The target is a T9SS sorting signal type C domain-containing protein from Flavobacterium sp. Root420.

Target sequence: MKDKTIKVTSAKENIKEVTIFDISGKMIYTKTKVNSSELHLSNLQSGNQVLLAKVTLENDYVVTKKVLFQ

Starting nanobody, numbered sequentially along the chain: QVKLEESGGGSVQTGGSLRLTCAASGRTSSIYNIGWFRQAPGKEREFVSGINWIIGVTGYADSVKGRFTISRDNAKNTVDLQMNSLKPEDTAIYYCAAAVQVGDVEPRKDYAYWGQGTQVTVSS

Computed backbone of the complex, before any changes:
Amino acid sequence: MKDKTIKVTSAKENIKEVTIFDISGKMIYTKTKVNSSELHLSNLQSGNQVLLAKVTLENDYVVTKKVLFQ
Amino acid sequence: QVKLEESGGGSVQTGGSLRLTCAASGRTSSIYNIGWFRQAPGKEREFVSGINWIIGVTGYADSVKGRFTISRDNAKNTVDLQMNSLKPEDTAIYYCAAAVQVGDVEPRKDYAYWGQGTQVTVSS
């Protein structure tokens, strides 16, 4: 599979923004104004690494998810 | 300091294709995003497409989705914009720009370094 993907979904609230960090805590990308209950970042050109996704919902609740690329 | 140089512009008829290339040099390790913007006479510079230099997330203006494709080659420090199904409304000076801080690819205000631009002209 050549598809490296970050998929984020929320059951109730729409997503306001998603910020991607590398394992050292460096911010590498931010998507603002998502305005949907899901976000798909597809066809990523990333090497093998661990990323963290900070998801901020429209009610300002924050969830952090780990993403592992192989 | 980041330097950007655009190439590939020119004239083409409606329905034609062009491929633009943005070559980055200097402190390219400081780049977070590369974007293409365009400016038609009498209009504001508008976002066309952008790509995250680090993980390759792409974005497109609605007016070009399905017709334009952005890609990068980090080994060559280049970003290409393949423009298909060109229309007269795509006529503009196309600028490559680089953002050196984290952000989304679309906001023009986030881009600190700019190329000199390349003319694209689409005739009917």
């Amino acid at each position: 599979m050549k598809d490296k993907t970050i998929k984020v979904t929320s059951a109730k609230e729409n997503i306001k923004e998603v910020t991607i960090f590398d394992i050292s805590g460096k911010m590498i990308y931010t998507k603002t104004k998502v305005n949907s209950s899901e976000l798909h970042l597809s066809n990523l050109q990333s090497g093998n690494q661990v990323l963290l996704a900070k998801v901020t919902l429209e009610n300002d609740y924050v969830v952090t998810k780990k993403v592992l690329f192989q | 300091q980041v330097k950007l140089e655009e190439s590939g512009g020119g004239s083409v008829q409606t329905g034609g294709s062009l491929r633009l290339t943005c070559a980055a040099s200097g402190r390219t390790s400081s780049i977070y995003n590369i974007g293409w913007f365009r400016q038609a006479p009498g209009k504001e510079r508008e976002f066309v497409s952008g790509i995250n230099w680090i993980i390759g997330v792409t974005g497109y203006a609605d007016s070009v989705k399905g017709r334009f494709t952005i890609s990068r080659d980090n080994a060559k420090n280049t970003v290409d914009l393949q423009m298909n199904s060109l229309k007269p409304e795509d006529t503009a000076i196309y600028y490559c720009a680089a953002a050196v801080q984290v952000g989304d690819v679309e906001p023009r205000k986030d881009y600190a370094y700019w190329g000199q631009g390349t003319q694209v002209t689409v005739s009917s």

All structures and binding effects described here are computed, and however plausible, none has been measured.

The first step mutates the binder's CDR2 with V57D, and predicted affinity decreases sharply. V57 rests against a hydrophobic patch formed by target residues Y29, L41 and L44, whereas the aspartate variant cannot be placed reliably on the target. Burying a carboxylate among these side chains probably costs hydration with little in return. The starting sequence remains the working design.

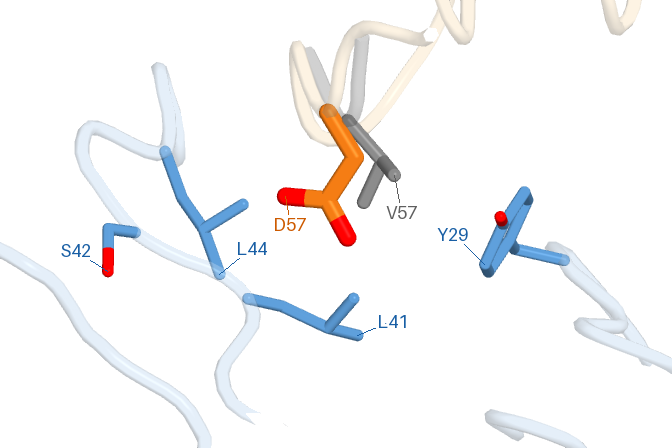
V57D near target Y29, L41, S42 and L44, laid onto the earlier pose, with the old side chain gray, the new one orange and target residues blue. Only one of the repeated predictions is pictured each time, with dashes for its possible hydrogen bonds; the text follows the consensus of the predictions, so the two can differ.

Step 2, N52P+G56Y in CDR2, ranks far worse and yields no dependable complex. Binder N52 donates a hydrogen bond to the backbone of target I28 and lies against Y29, while G56 only grazes target N43, L44 and Q45. Proline cannot donate that bond, and tyrosine may crowd the loop. Either mutation could be responsible, and neither is kept.

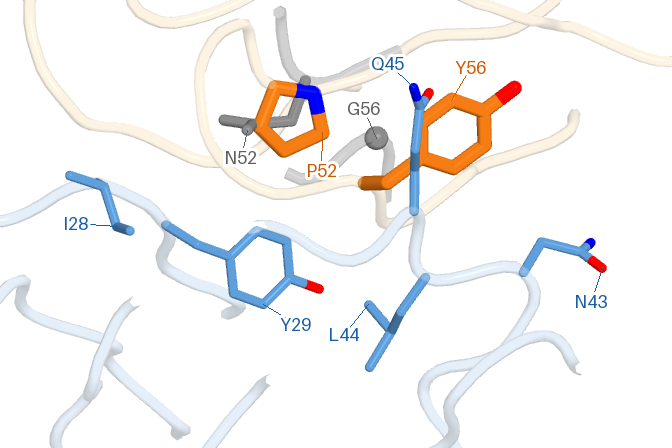
N52P+G56Y with target I28, Y29, N43, L44 and Q45.

In step 3, D104P in CDR3 comes out far behind in the prediction, with the binding mode left uncertain. D104 forms a salt bridge with target K31, a hydrogen bond with Y29 and a main-chain hydrogen bond with T30. Proline removes both the charge and the backbone NH, so it plausibly undoes this polar attachment. The aspartate stays.

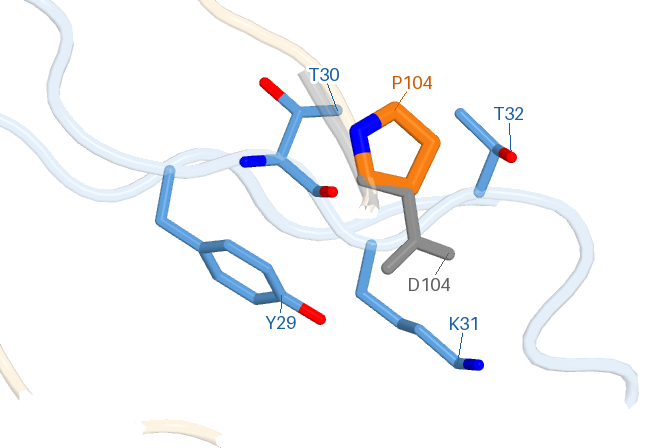
D104P laid onto the earlier pose beside target Y29, T30, K31 and T32.

Step 4 combines I54M in CDR2 with V105I+D110Y in CDR3, and predicted affinity increases. The mutated positions reveal little: M54 contacts target I28 as isoleucine did, residue 105 still only brushes target Y29, and residue 110 has no persistent contact in either form.

The visible changes lie elsewhere. Binder Y32 gains a hydrogen bond to the backbone of target Y29. D104 trades its bond to Y29 for bonds to the backbone and side chain of target T32, and binder V102 loses contact with target I28 and Y29. A small resettling of the loops may underlie the gain, but no single mutation can be credited. All three enter the working design.

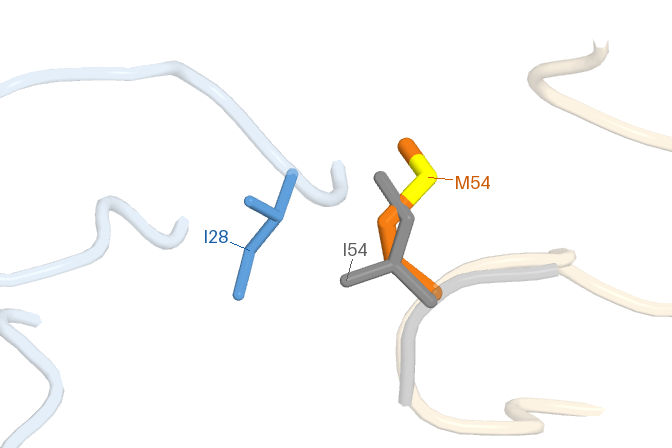
I54M next to target I28.

With I55F in step 5, the design ranks far worse and has no well-defined position on the target. I55, in CDR2, sits against target S46 and shares a main-chain hydrogen bond with Q45. Phenylalanine is also hydrophobic, so the likelier problem is shape: a broad, rigid ring may not fit while that bond is maintained. I55 is retained.

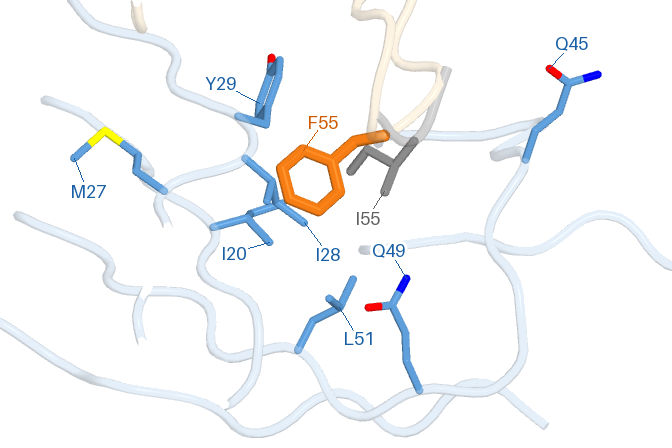
I55F laid onto the earlier pose among target I20, I28, Y29, Q45, Q49 and L51.

Step 6, Y32I+N52V+I55S, comes out behind in the prediction, and the nanobody adopts a different pose. In the working design, Y32 of CDR1 and N52 of CDR2 hydrogen-bond to the target backbone from I28 to T30, and I55 holds the Q45–S46 loop. In the variant, I32 meets target T64, V52 meets V50 and S55 just reaches K66. Losing the polar side chains at 32 and 52 along with the hydrophobic one at 55 may leave too little to specify the original site. The set is discarded.

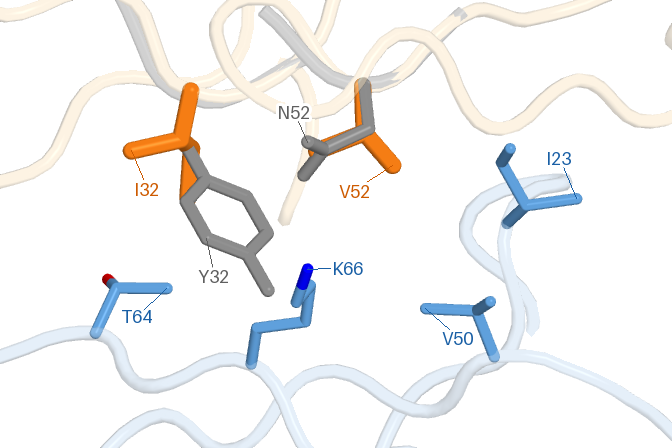
Y32I+N52V near target I23, V50, T64 and K66, with the old binder laid onto the new pose.

Predicted affinity decreases steeply in step 7 with V102W, for which no credible complex emerges. V102, in CDR3, lies against target M27 and T30. The large, two-ring indole may be more than this spot can accommodate in the surrounding loop, so valine remains.

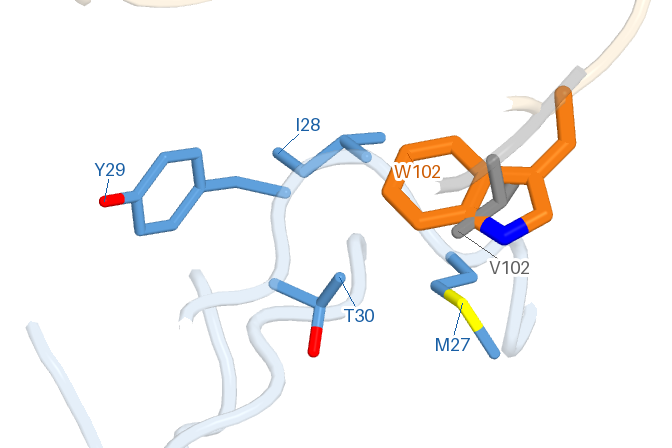
V102W with target M27, I28, Y29 and T30.

Step 8 pairs V57I with D104E and ranks far worse, leaving the pose unresolved. Each mutation preserves the chemistry and adds one carbon. Isoleucine could crowd the target's Y29, L41 and L44 patch, and glutamate could carry the carboxylate past its hydrogen-bonding position at target T32. Their effects cannot be separated, and both are dropped.

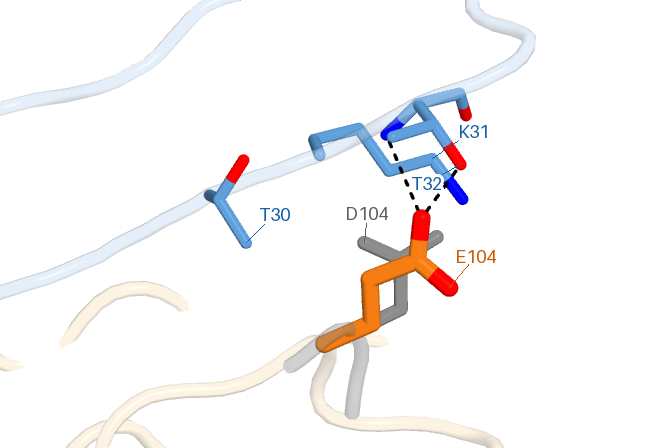
D104E beside target T30, K31 and T32.

Y32W+N52Q+D104Q, in step 9, also falls far behind in the prediction and lacks a trustworthy pose. The original residues all hydrogen-bond to the target backbone: Y32 at Y29 and T30, N52 at I28, and D104 at T32. The replacements can still form hydrogen bonds, but their altered reach may spoil the geometry, and glutamine at 104 also removes a charge near target K31. The working design is unchanged.

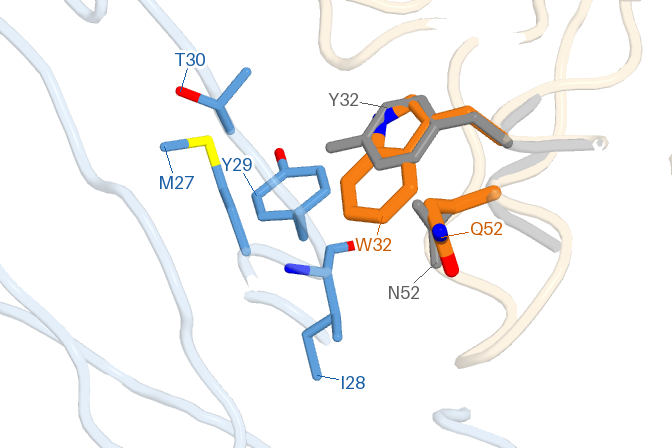
Y32W+N52Q laid onto the earlier pose along target M27, I28, Y29 and T30.

In step 10, I55G+V102T lowers predicted affinity greatly, and the binder's placement becomes unreliable. Glycine removes the side chain that meets target S46 and may loosen the backbone bonded to Q45. Threonine keeps valine's shape but brings a hydroxyl toward target M27 and T30. Reduced hydrophobic contact in both loops is a possible cause, and neither mutation is carried forward.

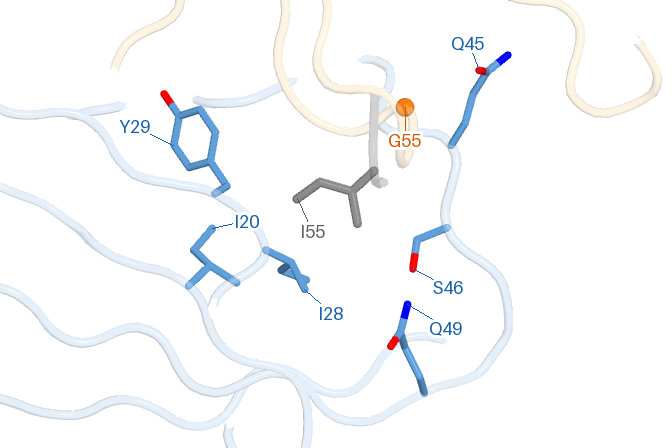
I55G laid onto the earlier pose near target I20, I28, Y29, Q45, S46 and Q49.

Step 11 makes the CDR2 mutation G56N, which ranks worse. Glycine only skims target N43, L44 and Q45, whereas asparagine both touches Q45 and hydrogen-bonds to it. The added contacts do not explain the decline, though the bond may fail to repay the cost of dehydrating an amide or adjusting the loop. Glycine is kept.

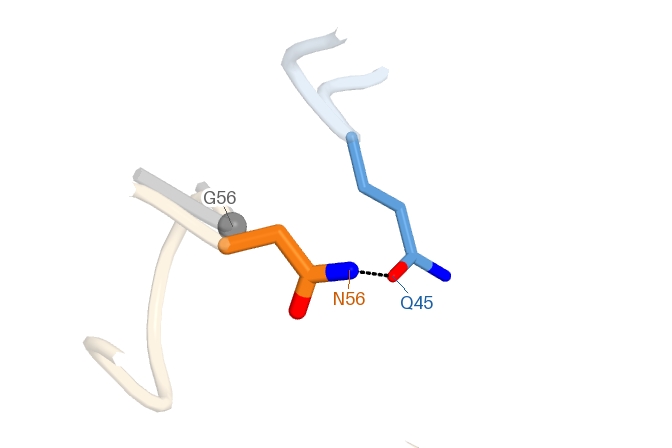
G56N next to target Q45.

V57A, in step 12, leaves predicted affinity about the same. Alanine still reaches target Y29 and L41 but loses L44, while binder I55 picks up contact with Y29, perhaps compensating. Together with V57D, this suggests that the patch accepts a smaller nonpolar group far more readily than a charge. The working design keeps valine.

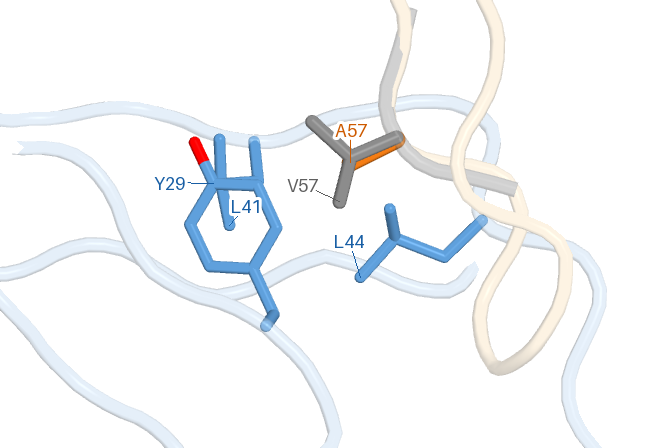
V57A with target Y29, L41 and L44.

Step 13, I55F+V57I+G103R, comes out far behind in the prediction, with no convincing docked arrangement. It enlarges the CDR2 residues facing target S46 and the Y29, L41 and L44 patch, and puts arginine where a CDR3 glycine lightly touches target T30. I55F alone already caused a large drop, so little can be learned about the other two mutations. None is adopted.

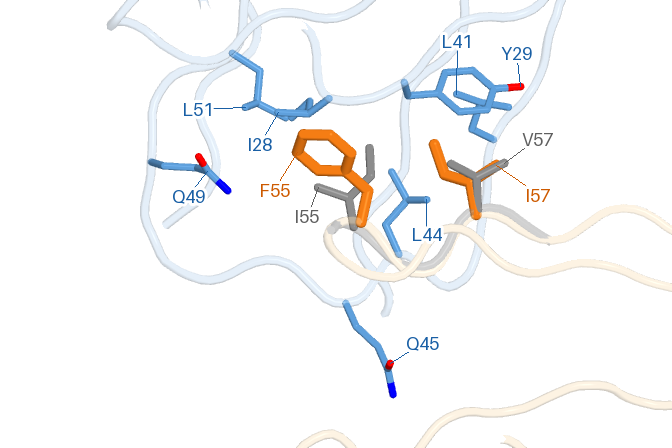
I55F+V57I laid onto the earlier pose among target I28, Y29, L41, L44, Q45, Q49 and L51.

For G103A+E106D in step 14, predicted affinity decreases markedly and the pose is again uncertain. G103 has only slight contact with target T30, but glycine may allow a CDR3 backbone shape that alanine resists. E106 forms a salt bridge with target K31, which the shorter aspartate may struggle to reach. Either explanation is possible, and both original residues stay.

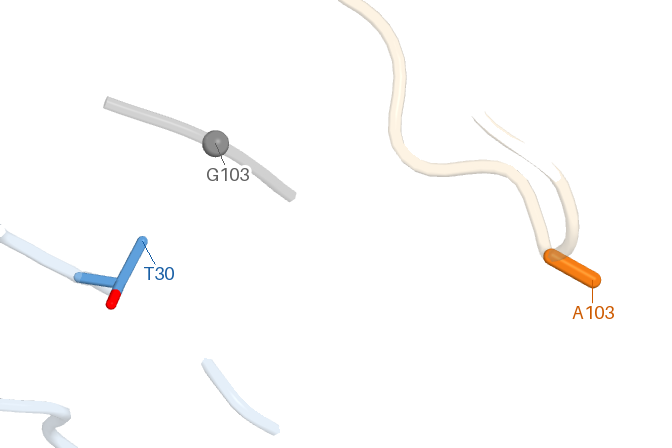
G103A laid onto the earlier pose beside target T30.

Step 15, G56A+V102L, ranks better. A56 makes steady contact with target Q45, which glycine only grazed, and L102 adds target Y29 to the existing contacts with M27 and T30. Meanwhile, binder Y32 loses its contact with target I28 and its hydrogen bond to the Y29 backbone. The added nonpolar contact appears to outweigh those losses, although each mutation's share is unknown. Both join the working design.

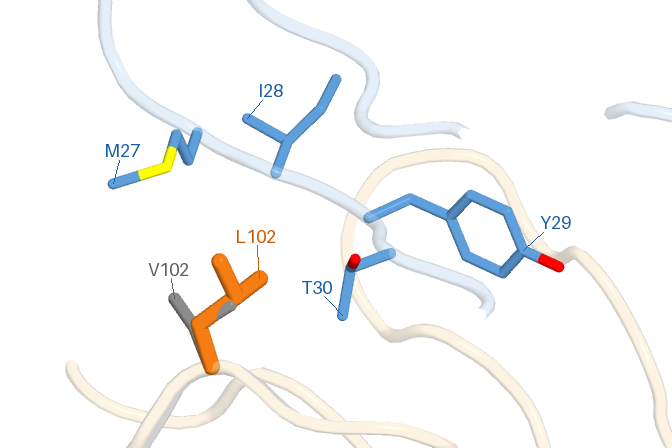
V102L with target M27, I28, Y29 and T30.

In step 16, L102P comes out roughly level in the prediction. Proline keeps the contact with target M27 but gives up Y29 and T30. The contacts alone do not account for the tie, and a stiffer CDR3 may offset the lost surface. Leucine is carried forward.

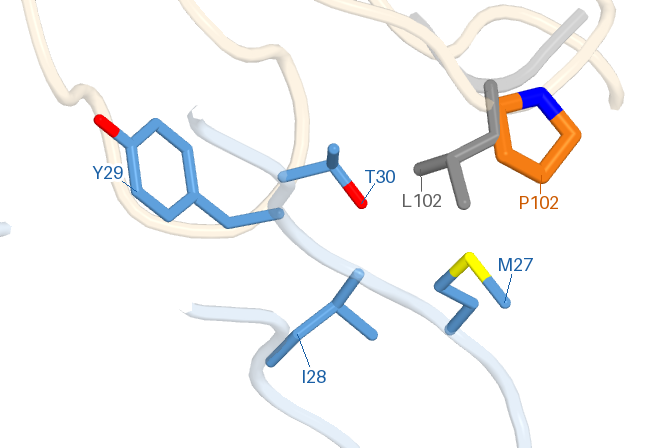
L102P with target M27, I28, Y29 and T30.

Step 17, Y32Q+I55N+D104P, ranks far worse and produces no reliable complex. Binder Y32 by now only brushes target K26, M27 and I28, so more seems at stake in the other two mutations. I55N puts a polar amide where isoleucine meets target I20 and S46. D104P, already damaging on its own in the starting design, removes the carboxylate beside target K31 and T32. All three are dropped.

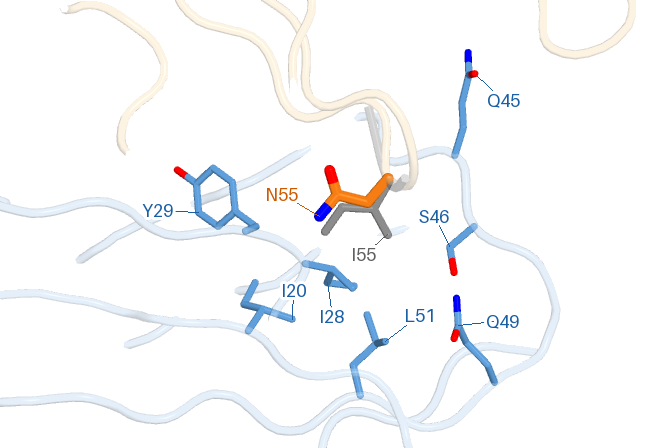
I55N laid onto the earlier pose near target I20, I28, Y29, Q45, S46, Q49 and L51.

With L102F in step 18, predicted affinity increases. Phenylalanine keeps leucine's contacts with target M27, Y29 and T30 and extends to T19 and I28. Binder I55 also gains contact with target I28 and L51, and binder I105 settles against Y29. A single flat ring seems to cover this surface well and help seat both loops. Tryptophan's poor result may therefore reflect its greater size or different shape, although it was tried in an earlier background. L102F is kept.

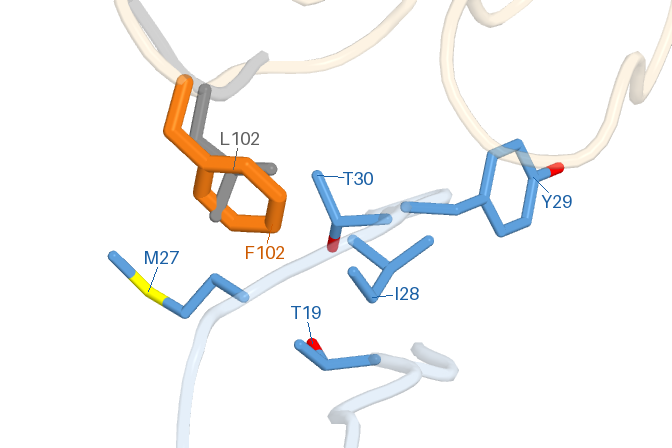
L102F with target T19, M27, I28, Y29 and T30.

The best design overall carries I54M+G56A+V102F+V105I+D110Y. It ranks far better than the starting nanobody, and its interface is predicted with confidence.

Final sequence: QVKLEESGGGSVQTGGSLRLTCAASGRTSSIYNIGWFRQAPGKEREFVSGINWMIAVTGYADSVKGRFTISRDNAKNTVDLQMNSLKPEDTAIYYCAAAVQFGDIEPRKYYAYWGQGTQVTVSS

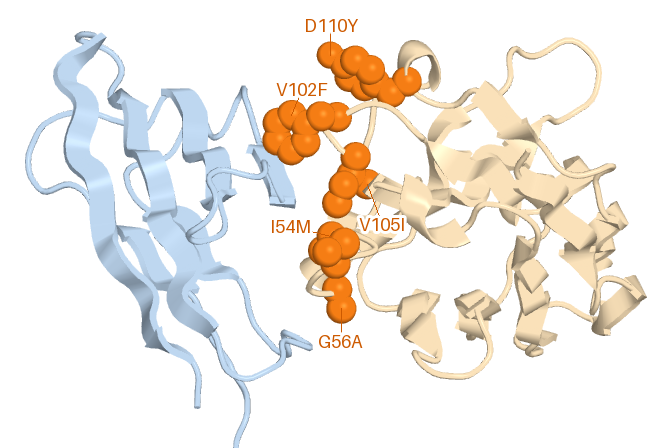
The final complex, with the target pale blue, the binder pale orange and side chains that differ from the start shown as orange spheres.

The predictions favor a binder that grips the target's M27–T32 stretch with CDR2 and CDR3 while CDR2 also holds the Q45–S46 loop. In CDR2, they favor isoleucine at 55, against target I28, S46 and L51, with its backbone bonded to Q45. Position 57 suits a small nonpolar residue, valine or alanine, facing target Y29 and L41. N52 supplies a hydrogen bond to the target I28 backbone and is best left in place, though it was never mutated alone. M54 and A56 fit against target I28 and Q45, respectively, but their individual benefits are unresolved.

In CDR3, phenylalanine at 102 gives the only predicted gain traced to a single mutation, spanning target T19 and M27 through T30, with I105 also contacting Y29. The polar end of the site favors keeping D104 for hydrogen bonds to target T32 and E106 for the salt bridge to target K31.

The clearest mutations to avoid are aspartate at 57, phenylalanine at 55, tryptophan at 102, proline at 104 and, less severely, asparagine at 56. Combinations that alter G103 or the length of the acidic side chains also fare poorly in the predictions. Overall, the modelled interface favors nonpolar side chains of the right size and shape, added without disturbing the polar contacts of binder residues 52, 55, 104 and 106.